Biochemist: The target is bacterial phosphoribosyl-ATP pyrophosphatase: MHTIFSTLESLIADRLQAAPEASYVASLNAKGLDAILKKIGEESSEVIIAAKNASHDEIVYEACDLIFHLFILLKQQNIPLSDIEKELTRRLGVSGLTEKANRNTN

The starting nanobody, numbered sequentially along its chain, is: QLQLVESGGGLVQAGGSLRLSCTASGSSSFMGWFRQGPGKEREFVAVILMSSGSTYYVDSVKGRFTISRDNAKNTLYLQMNSLKSEDTAVYYCAADDPRRPYRYAYWGKGTRVTVSS

Backbone model:
């Protein structure tokens, strides 16, 4: 269960404990939710640009920046990575017809 | 400007052990070891988060290598056990700049490890 993504989650938690002057993560969090959301939008645009450039390395680079800022949002909202894993597991274990039926009954 | 100085490399027989050290001139939020074998690209070996002590290893070294740190001395260690000829490489210490997004920003000059069979 220990993955590079769980290590990244732990890094973000550690960096949140530092002073804003000493940590990018702490600085961004101190600016508030809207600042984090703006970064997610910006990094999403960088992924699009990298894909338009047809550059494998740029796509990987920008995708990692997007993931990083998504994980900052999750931590700021007290959502553990395990909740994301659980939801993805649910989706892969539930067919499209079954998921549609579940939404309709609830 | 963070400066990183590795030490502890040398010649060792297969199955043997070696401990690498890396002294940093200041603090960082994570530090790691990379290695570059002859004619190969530099590859990740292990990382440790300096505050929490959480670690992550490349699969080929799990169970044989242990990364650790001493925050009071700004020193990173790599204990290498059960060494194999494929572990022969120049080993580099690396550290982040916590004021930037997560990337290694600083690198040492490397220390050579040769594993003879």
């Amino acid at each position: 269960m220990h993955t590079i993504f769980s290590t990244l989650e732990s890094l973000i938690a550690d960096r949140l404990q530092a002073a804003p002057e000493a940590s990018y993560v702490a600085s961004l969090n101190a600016k508030g939710l809207d600042a984090i959301l703006k970064k997610i939008g910006e990094e999403s645009s960088e992924v699009i640009i990298a894909a338009k450039n047809a550059s494998h390395d740029e796509i990987v680079y920008e995708a990692c920046d997007l993931i990083f800022h998504l994980f900052i949002l999750l931590k700021q909202q007290n959502i553990p990575l395990s909740d994301i894993e659980k939801e993805l597991t649910r989706r892969l274990g539930v067919s499209g017809l079954t998921e549609k039926a579940n939404r309709n009954t609830n | 400007q963070l400066q990183l100085v590795e030490s502890g490399g040398g010649l060792v027989q297969a199955g043997g052990s070696l401990r690498l050290s890396c002294t940093a001139s200041g603090s960082s939020s994570f530090m790691g070891w990379f290695r570059q074998g002859p004619g190969k690209e530099r590859e990740f070996v292990a990382v440790i988060l300096m505050s929490s002590g959480s670690t992550y290893y490349v699969d080929s070294v799990k169970g044989r290598f242990t990364i650790s740190r001493d925050n009071a001395k700004n020193t990173l260690y790599l204990q290498m056990n059960s060494l194999k000829s494929e572990d022969t490489a120049v080993y580099y210490c690396a550290a982040d700049d916590p004021r930037r997004p997560y990337r290694y920003a600083y690198w040492g000059k490397g220390t050579r490890v040769t594993v003879s069979s």

Every structure and binding outcome here is predicted rather than measured.

The first round is P98W in the nanobody. What does that proline touch, and what happens?

Structural biologist: P98 makes a backbone-to-backbone hydrogen bond with target Y24. The mutation is expected to reduce affinity, so the starting design remains the incumbent. The variant has no reliable docked position, leaving its contacts unknown. Proline's ring may hold the loop in the shape that bond needs.

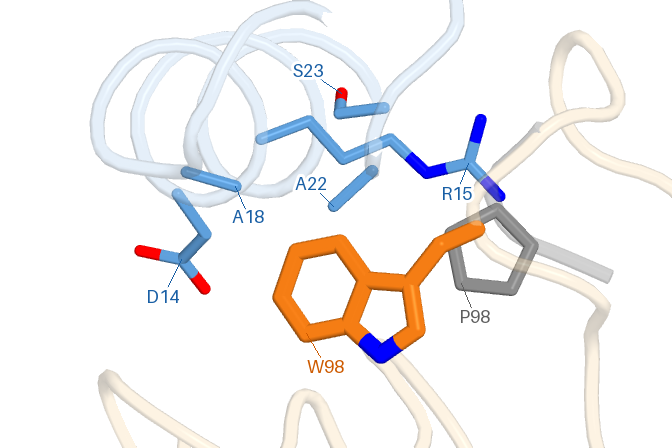
P98W is shown with the old side chain in gray, the new one in orange, and target D14, R15, A18, A22 and S23 in blue. Only one of the repeated predictions is pictured each time, with dashes for its possible hydrogen bonds; only those that persist from model to model count as bonds in the text.

Biochemist: What about P98T, a smaller replacement at the same contact with target Y24?

Structural biologist: It underperforms in silico and is dropped. Again the complex cannot be modelled with confidence. Since threonine is compact, bulk alone seems an unlikely explanation, and losing proline's backbone restraint fits both results.

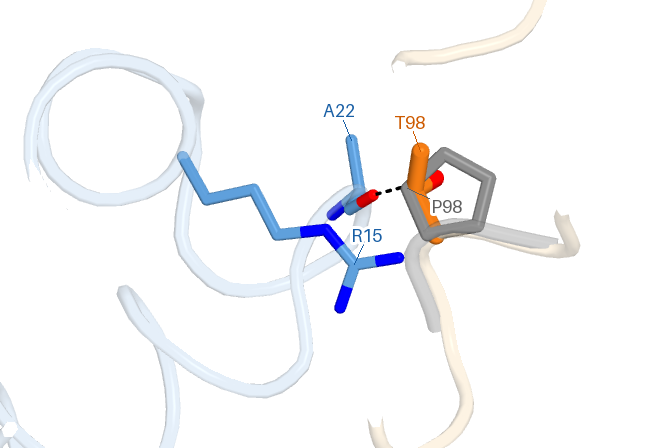
P98T is shown with target R15 and A22.

Biochemist: How does S54N fare?

Structural biologist: Binder S54 only grazes target S10. Computed binding is essentially unchanged, and the incumbent stays. Asparagine does form a hydrogen bond to S10, but that may merely replace bonds both groups would otherwise make with water.

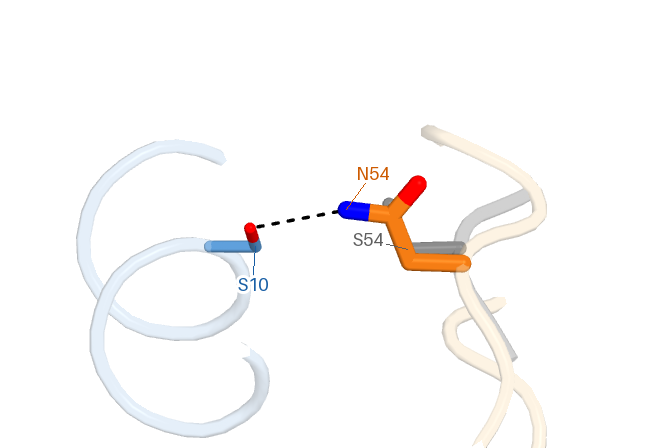
S54N appears beside target S10.

Biochemist: And S54V, replacing that same lightly touching serine?

Structural biologist: Computed binding goes up sharply, making this the new incumbent. Valine packs against target S10. Taken with the asparagine result, this suggests that the spot rewards a snug nonpolar contact more than an added hydrogen bond, even opposite a polar residue.

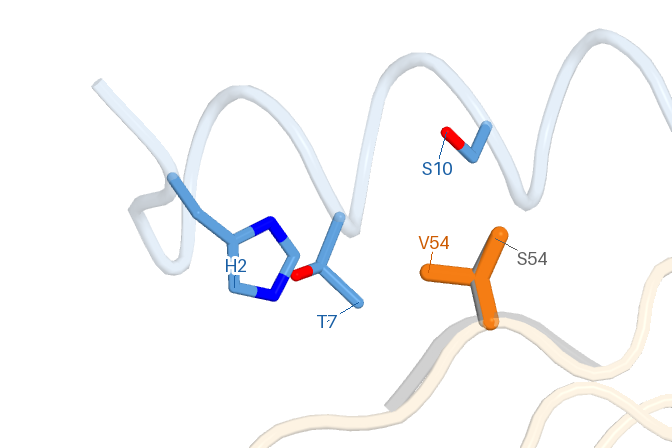
S54V is shown with target H2, T7 and S10.

Biochemist: The next round combines R100K and Y102I. What do the original residues do?

Structural biologist: Binder R100 hydrogen-bonds through its backbone to target R15. Binder Y102 rests against target L8 and F68 and hydrogen-bonds to the backbone of target C64. The pair outperforms the incumbent in silico, and both mutations carry forward. Lysine keeps the backbone bond. Isoleucine gives up the C64 bond but contacts target L11 as well as L8 and F68. It may fit this hydrophobic patch better, though neither mutation can be credited alone.

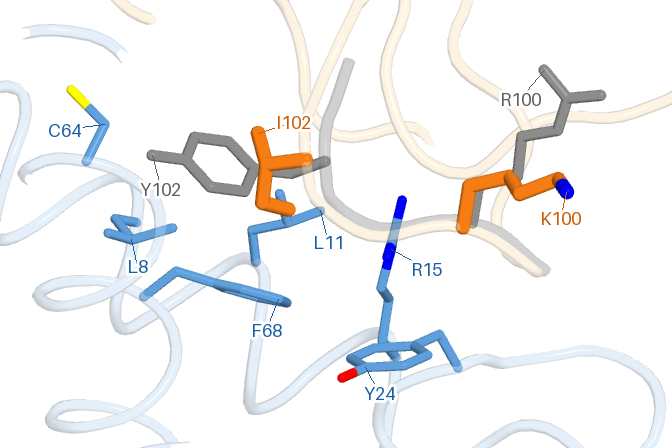
Y102I and R100K are shown with target L8, L11, R15, Y24, C64 and F68.

Biochemist: On that background, what does P98L do?

Structural biologist: The proline still has its backbone bond to target Y24. Leucine is expected to reduce affinity greatly, so proline stays. No trustworthy pose emerges. Aromatic, polar and aliphatic replacements all fall short, which points toward proline's geometry as the useful feature.

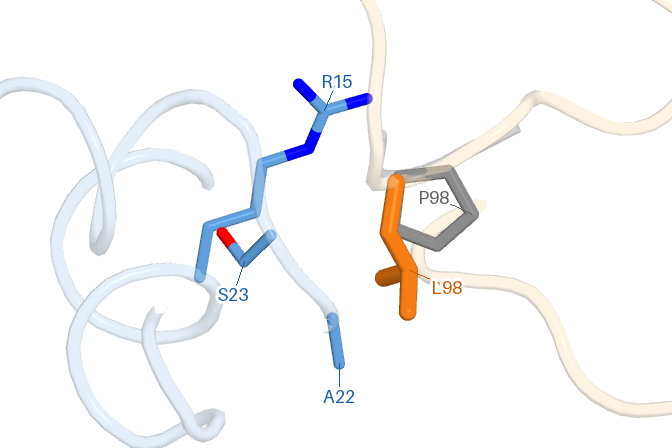
P98L appears with target R15, A22 and S23.

Biochemist: What happens with Y56N?

Structural biologist: In the incumbent, Y56 lies against target T3 and I4, where a helix begins. Computed binding drops steeply, and the mutation is set aside. Asparagine only brushes target H2, I4 and T7. It is probably too short and polar to replace the ring's broad packing surface.

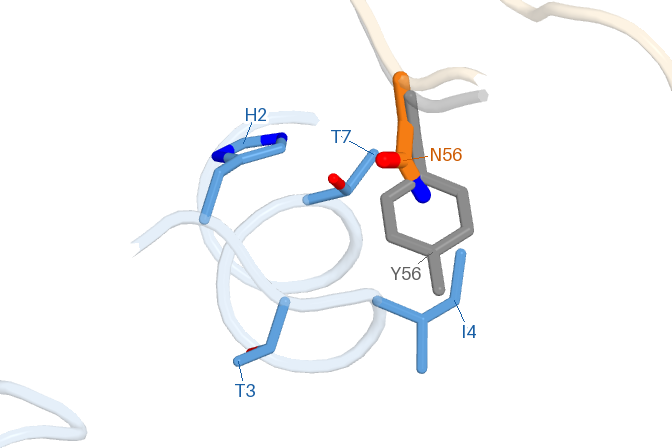
Y56N is shown with target H2, T3, I4 and T7.

Biochemist: I102L exchanges one isomer for another. How does it compare?

Structural biologist: Binder I102 contacts target L8, L11 and F68. Leucine underperforms in silico, so isoleucine is retained. Leucine keeps L8 and F68 but misses L11, and neighbouring binder P101 loses its own contact with F68. With hydrophobicity so similar, the position of the branch appears to matter.

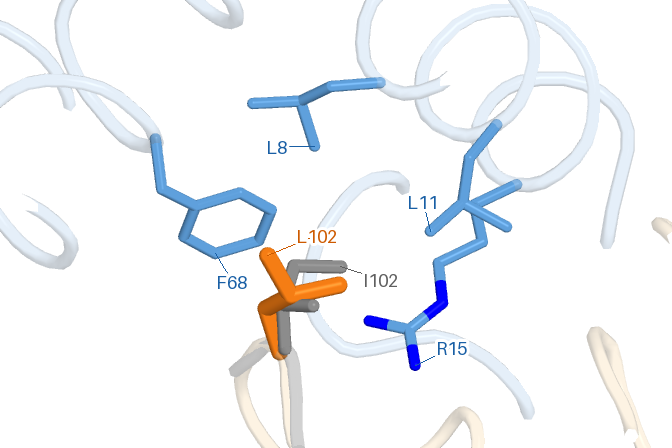
I102L is shown among target L8, L11, R15 and F68.

Biochemist: What about L49W together with Y56N?

Structural biologist: Binder L49 sits against the target helix at T7, S10 and L11, while binder Y56 covers target T3 and I4. A large loss of affinity is predicted, and neither mutation is kept. The binder's placement is too uncertain to read contacts. Tryptophan might crowd the helix, but Y56N is already very costly alone, so the effect of L49W is unresolved.

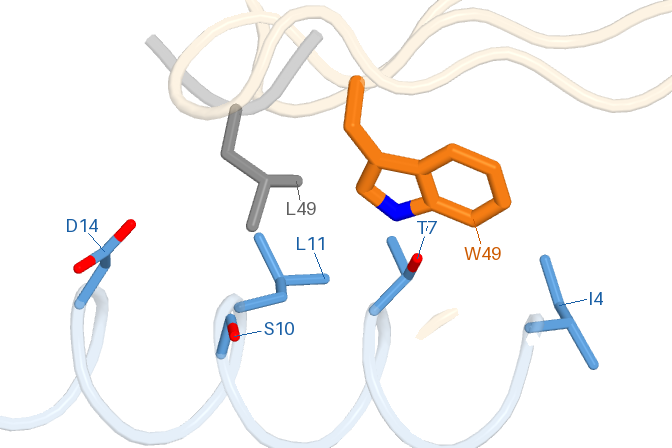
L49W is shown with target I4, T7, S10, L11 and D14.

Biochemist: How does the round with S51R go?

Structural biologist: Binder S51 rests on target D14. Arginine is expected to enhance affinity and joins the incumbent. It keeps the D14 contact and extends to target Q17. Its reach probably helps, and positive charge near aspartate may too, although no salt bridge is modelled.

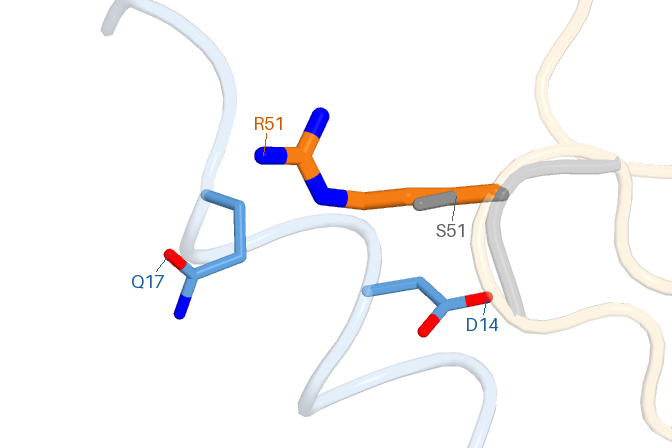
S51R appears beside target D14 and Q17.

Biochemist: And S29N?

Structural biologist: Binder S29 hydrogen-bonds to target R15. Computed binding goes down a long way, so serine remains. There is no dependable model of the new contacts. Asparagine can also form hydrogen bonds, but its larger amide may not fit where the small hydroxyl does.

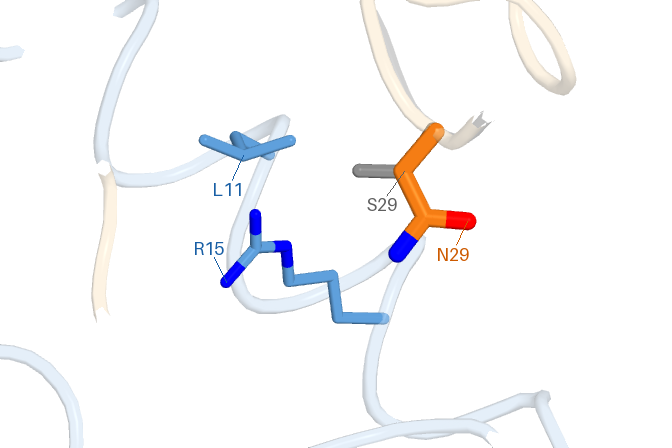
S29N is shown with target L11 and R15.

Biochemist: What does Y56R do in place of the ring against target T3 and I4?

Structural biologist: It underperforms the incumbent in silico, and tyrosine stays. Arginine hydrogen-bonds to the backbone of target T3 and packs against I4 and T7. However, binder V54 loses its packing with target S10, and binder T55 loses its backbone bond to target H2. The new contacts seem to come at the neighbours' expense.

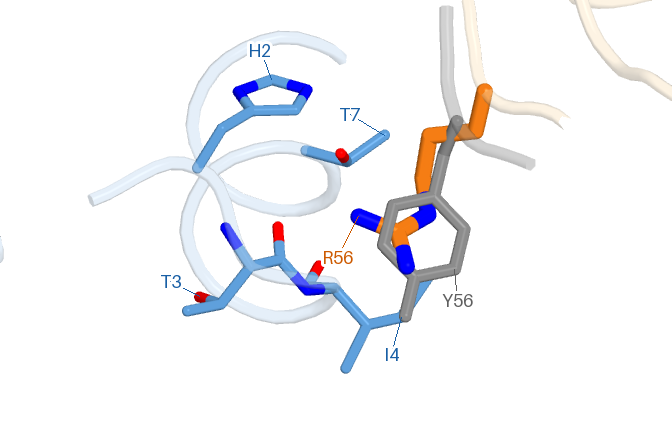
Y56R appears with target H2, T3, I4 and T7.

Biochemist: K100T removes a positive charge. What follows?

Structural biologist: Binder K100 bonds to target R15 through its backbone. Predicted affinity stays about level, and the incumbent keeps lysine. Threonine makes the same bond, as arginine does, which likely explains the tolerance: the main chain supplies the contact. It also hints that Y102I drives the earlier paired gain, without proving it.

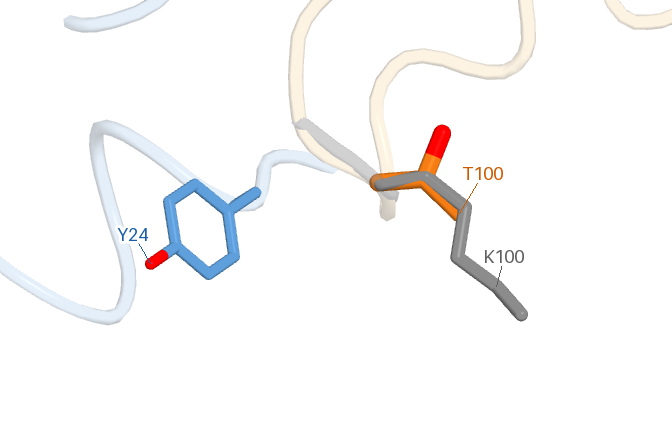
K100T is shown with target Y24.

Biochemist: And R99D, which reverses a charge next door?

Structural biologist: Binder R99 leans on target A22. Computed binding falls heavily, so the mutation is discarded. Aspartate makes only glancing contact with target E21, A22, S23 and Y24. It lacks arginine's long packing surface, and its negative charge may be unwelcome near E21.

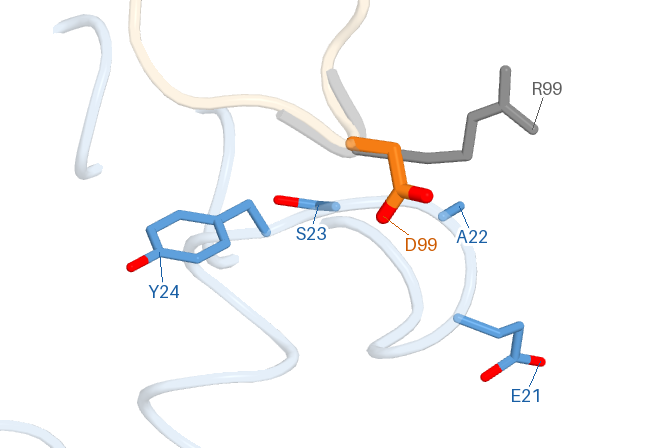
R99D is shown with target E21, A22, S23 and Y24.

Biochemist: How do R51F and D97W fare together?

Structural biologist: Binder R51 packs against target D14 and Q17, while binder D97 scarcely reaches target R15. The pair underperforms badly in silico, leaving the incumbent in place. Phenylalanine keeps both contacts and tryptophan still just skims R15, so those contacts explain little. Elsewhere, binder R99 loses its packing with target A22. A disturbed loop around residue 97 is plausible, but the two mutations' effects cannot be separated.

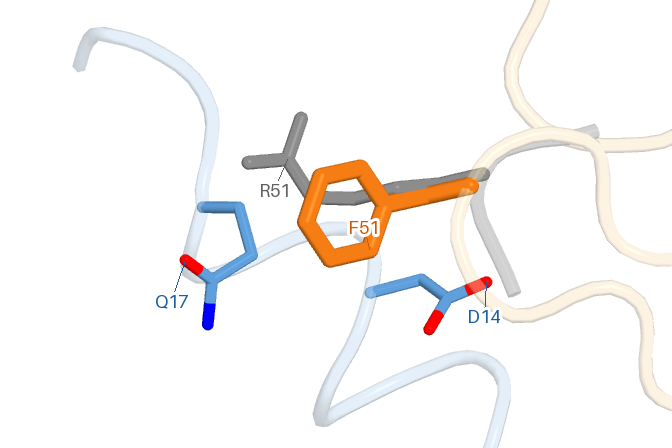
R51F appears beside target D14 and Q17.

Biochemist: What is the prediction for F30V?

Structural biologist: Binder F30 sits against target L11. Valine is expected to reduce affinity substantially and is not adopted. It still contacts L11, but binder S29 loses its hydrogen bond to target R15. The larger ring may help position the adjacent serine.

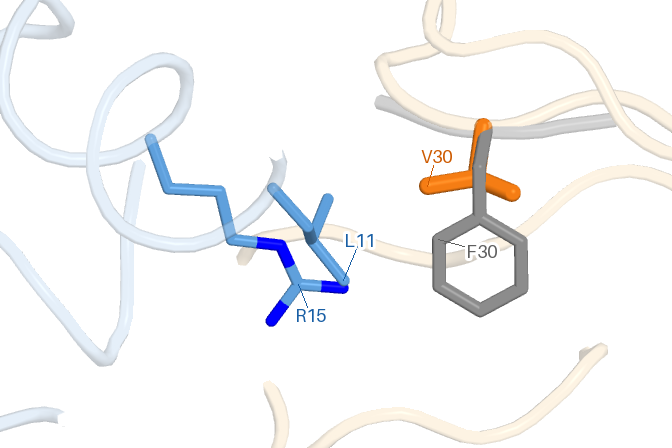
F30V is shown with target L11 and R15.

Biochemist: And S29V combined with L49K?

Structural biologist: Binder S29 supplies that bond to target R15, and binder L49 covers target T7, S10 and L11. Computed binding goes down dramatically, and both mutations are rejected. No convincing bound arrangement is predicted. Valine removes the hydroxyl, and lysine brings charge to a partly nonpolar helix face, so either or both could be responsible.

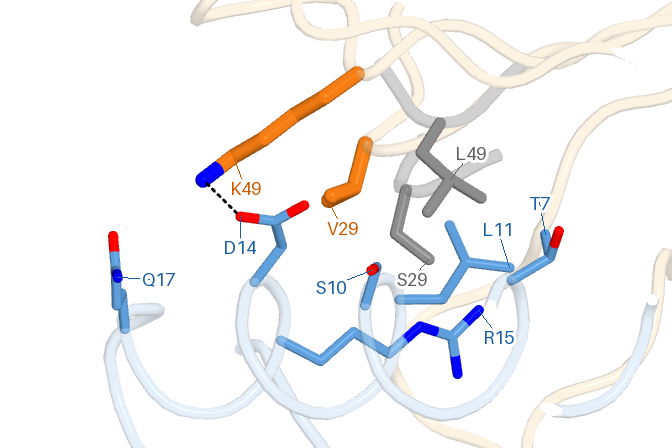
L49K and S29V are shown with target T7, S10, L11, D14, R15 and Q17.

Biochemist: Which design comes out best overall?

Structural biologist: The one carrying S51R, S54V, R100K and Y102I. It far outperforms the start in silico, and its interface is predicted with confidence. Its sequence is: QLQLVESGGGLVQAGGSLRLSCTASGSSSFMGWFRQGPGKEREFVAVILMRSGVTYYVDSVKGRFTISRDNAKNTLYLQMNSLKSEDTAVYYCAADDPRKPIRYAYWGKGTRVTVSS

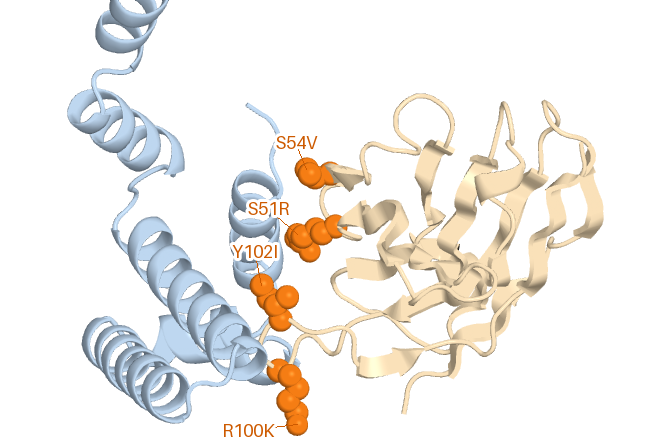
The whole final complex is shown with the target in pale blue, the binder in pale orange, and side chains that differ from the start as orange spheres.

Biochemist: So what does this target want from a binder?

Structural biologist: The predictions favor closely fitted packing along the target's first helix. On the binder, that means tyrosine at 56 against target T3 and I4, valine at 54 against target S10, and leucine at 49 and phenylalanine at 30 around target L11. Isoleucine is preferred to leucine at 102, where it spans target L8, L11 and F68.

They also favor polar partners for the target's charged residues. Target R15 is held by a small hydroxyl from binder S29, a salt bridge from binder D96 and the backbone of binder residue 100, whose side chain can vary. Target D14 hydrogen-bonds with binder S52, while a long arginine at binder position 51 reaches both D14 and Q17. Binder prolines 98 and 101 meet target Y24, and an arginine at 99 covers target A22.

The models argue against replacing binder P98, shrinking the rings at 30 or 56, enlarging S29 or putting an acid at 99. An extra hydrogen bond does not by itself raise predicted affinity here, so the favored mutations are those that add well-fitted contact while leaving the neighbours' interactions intact.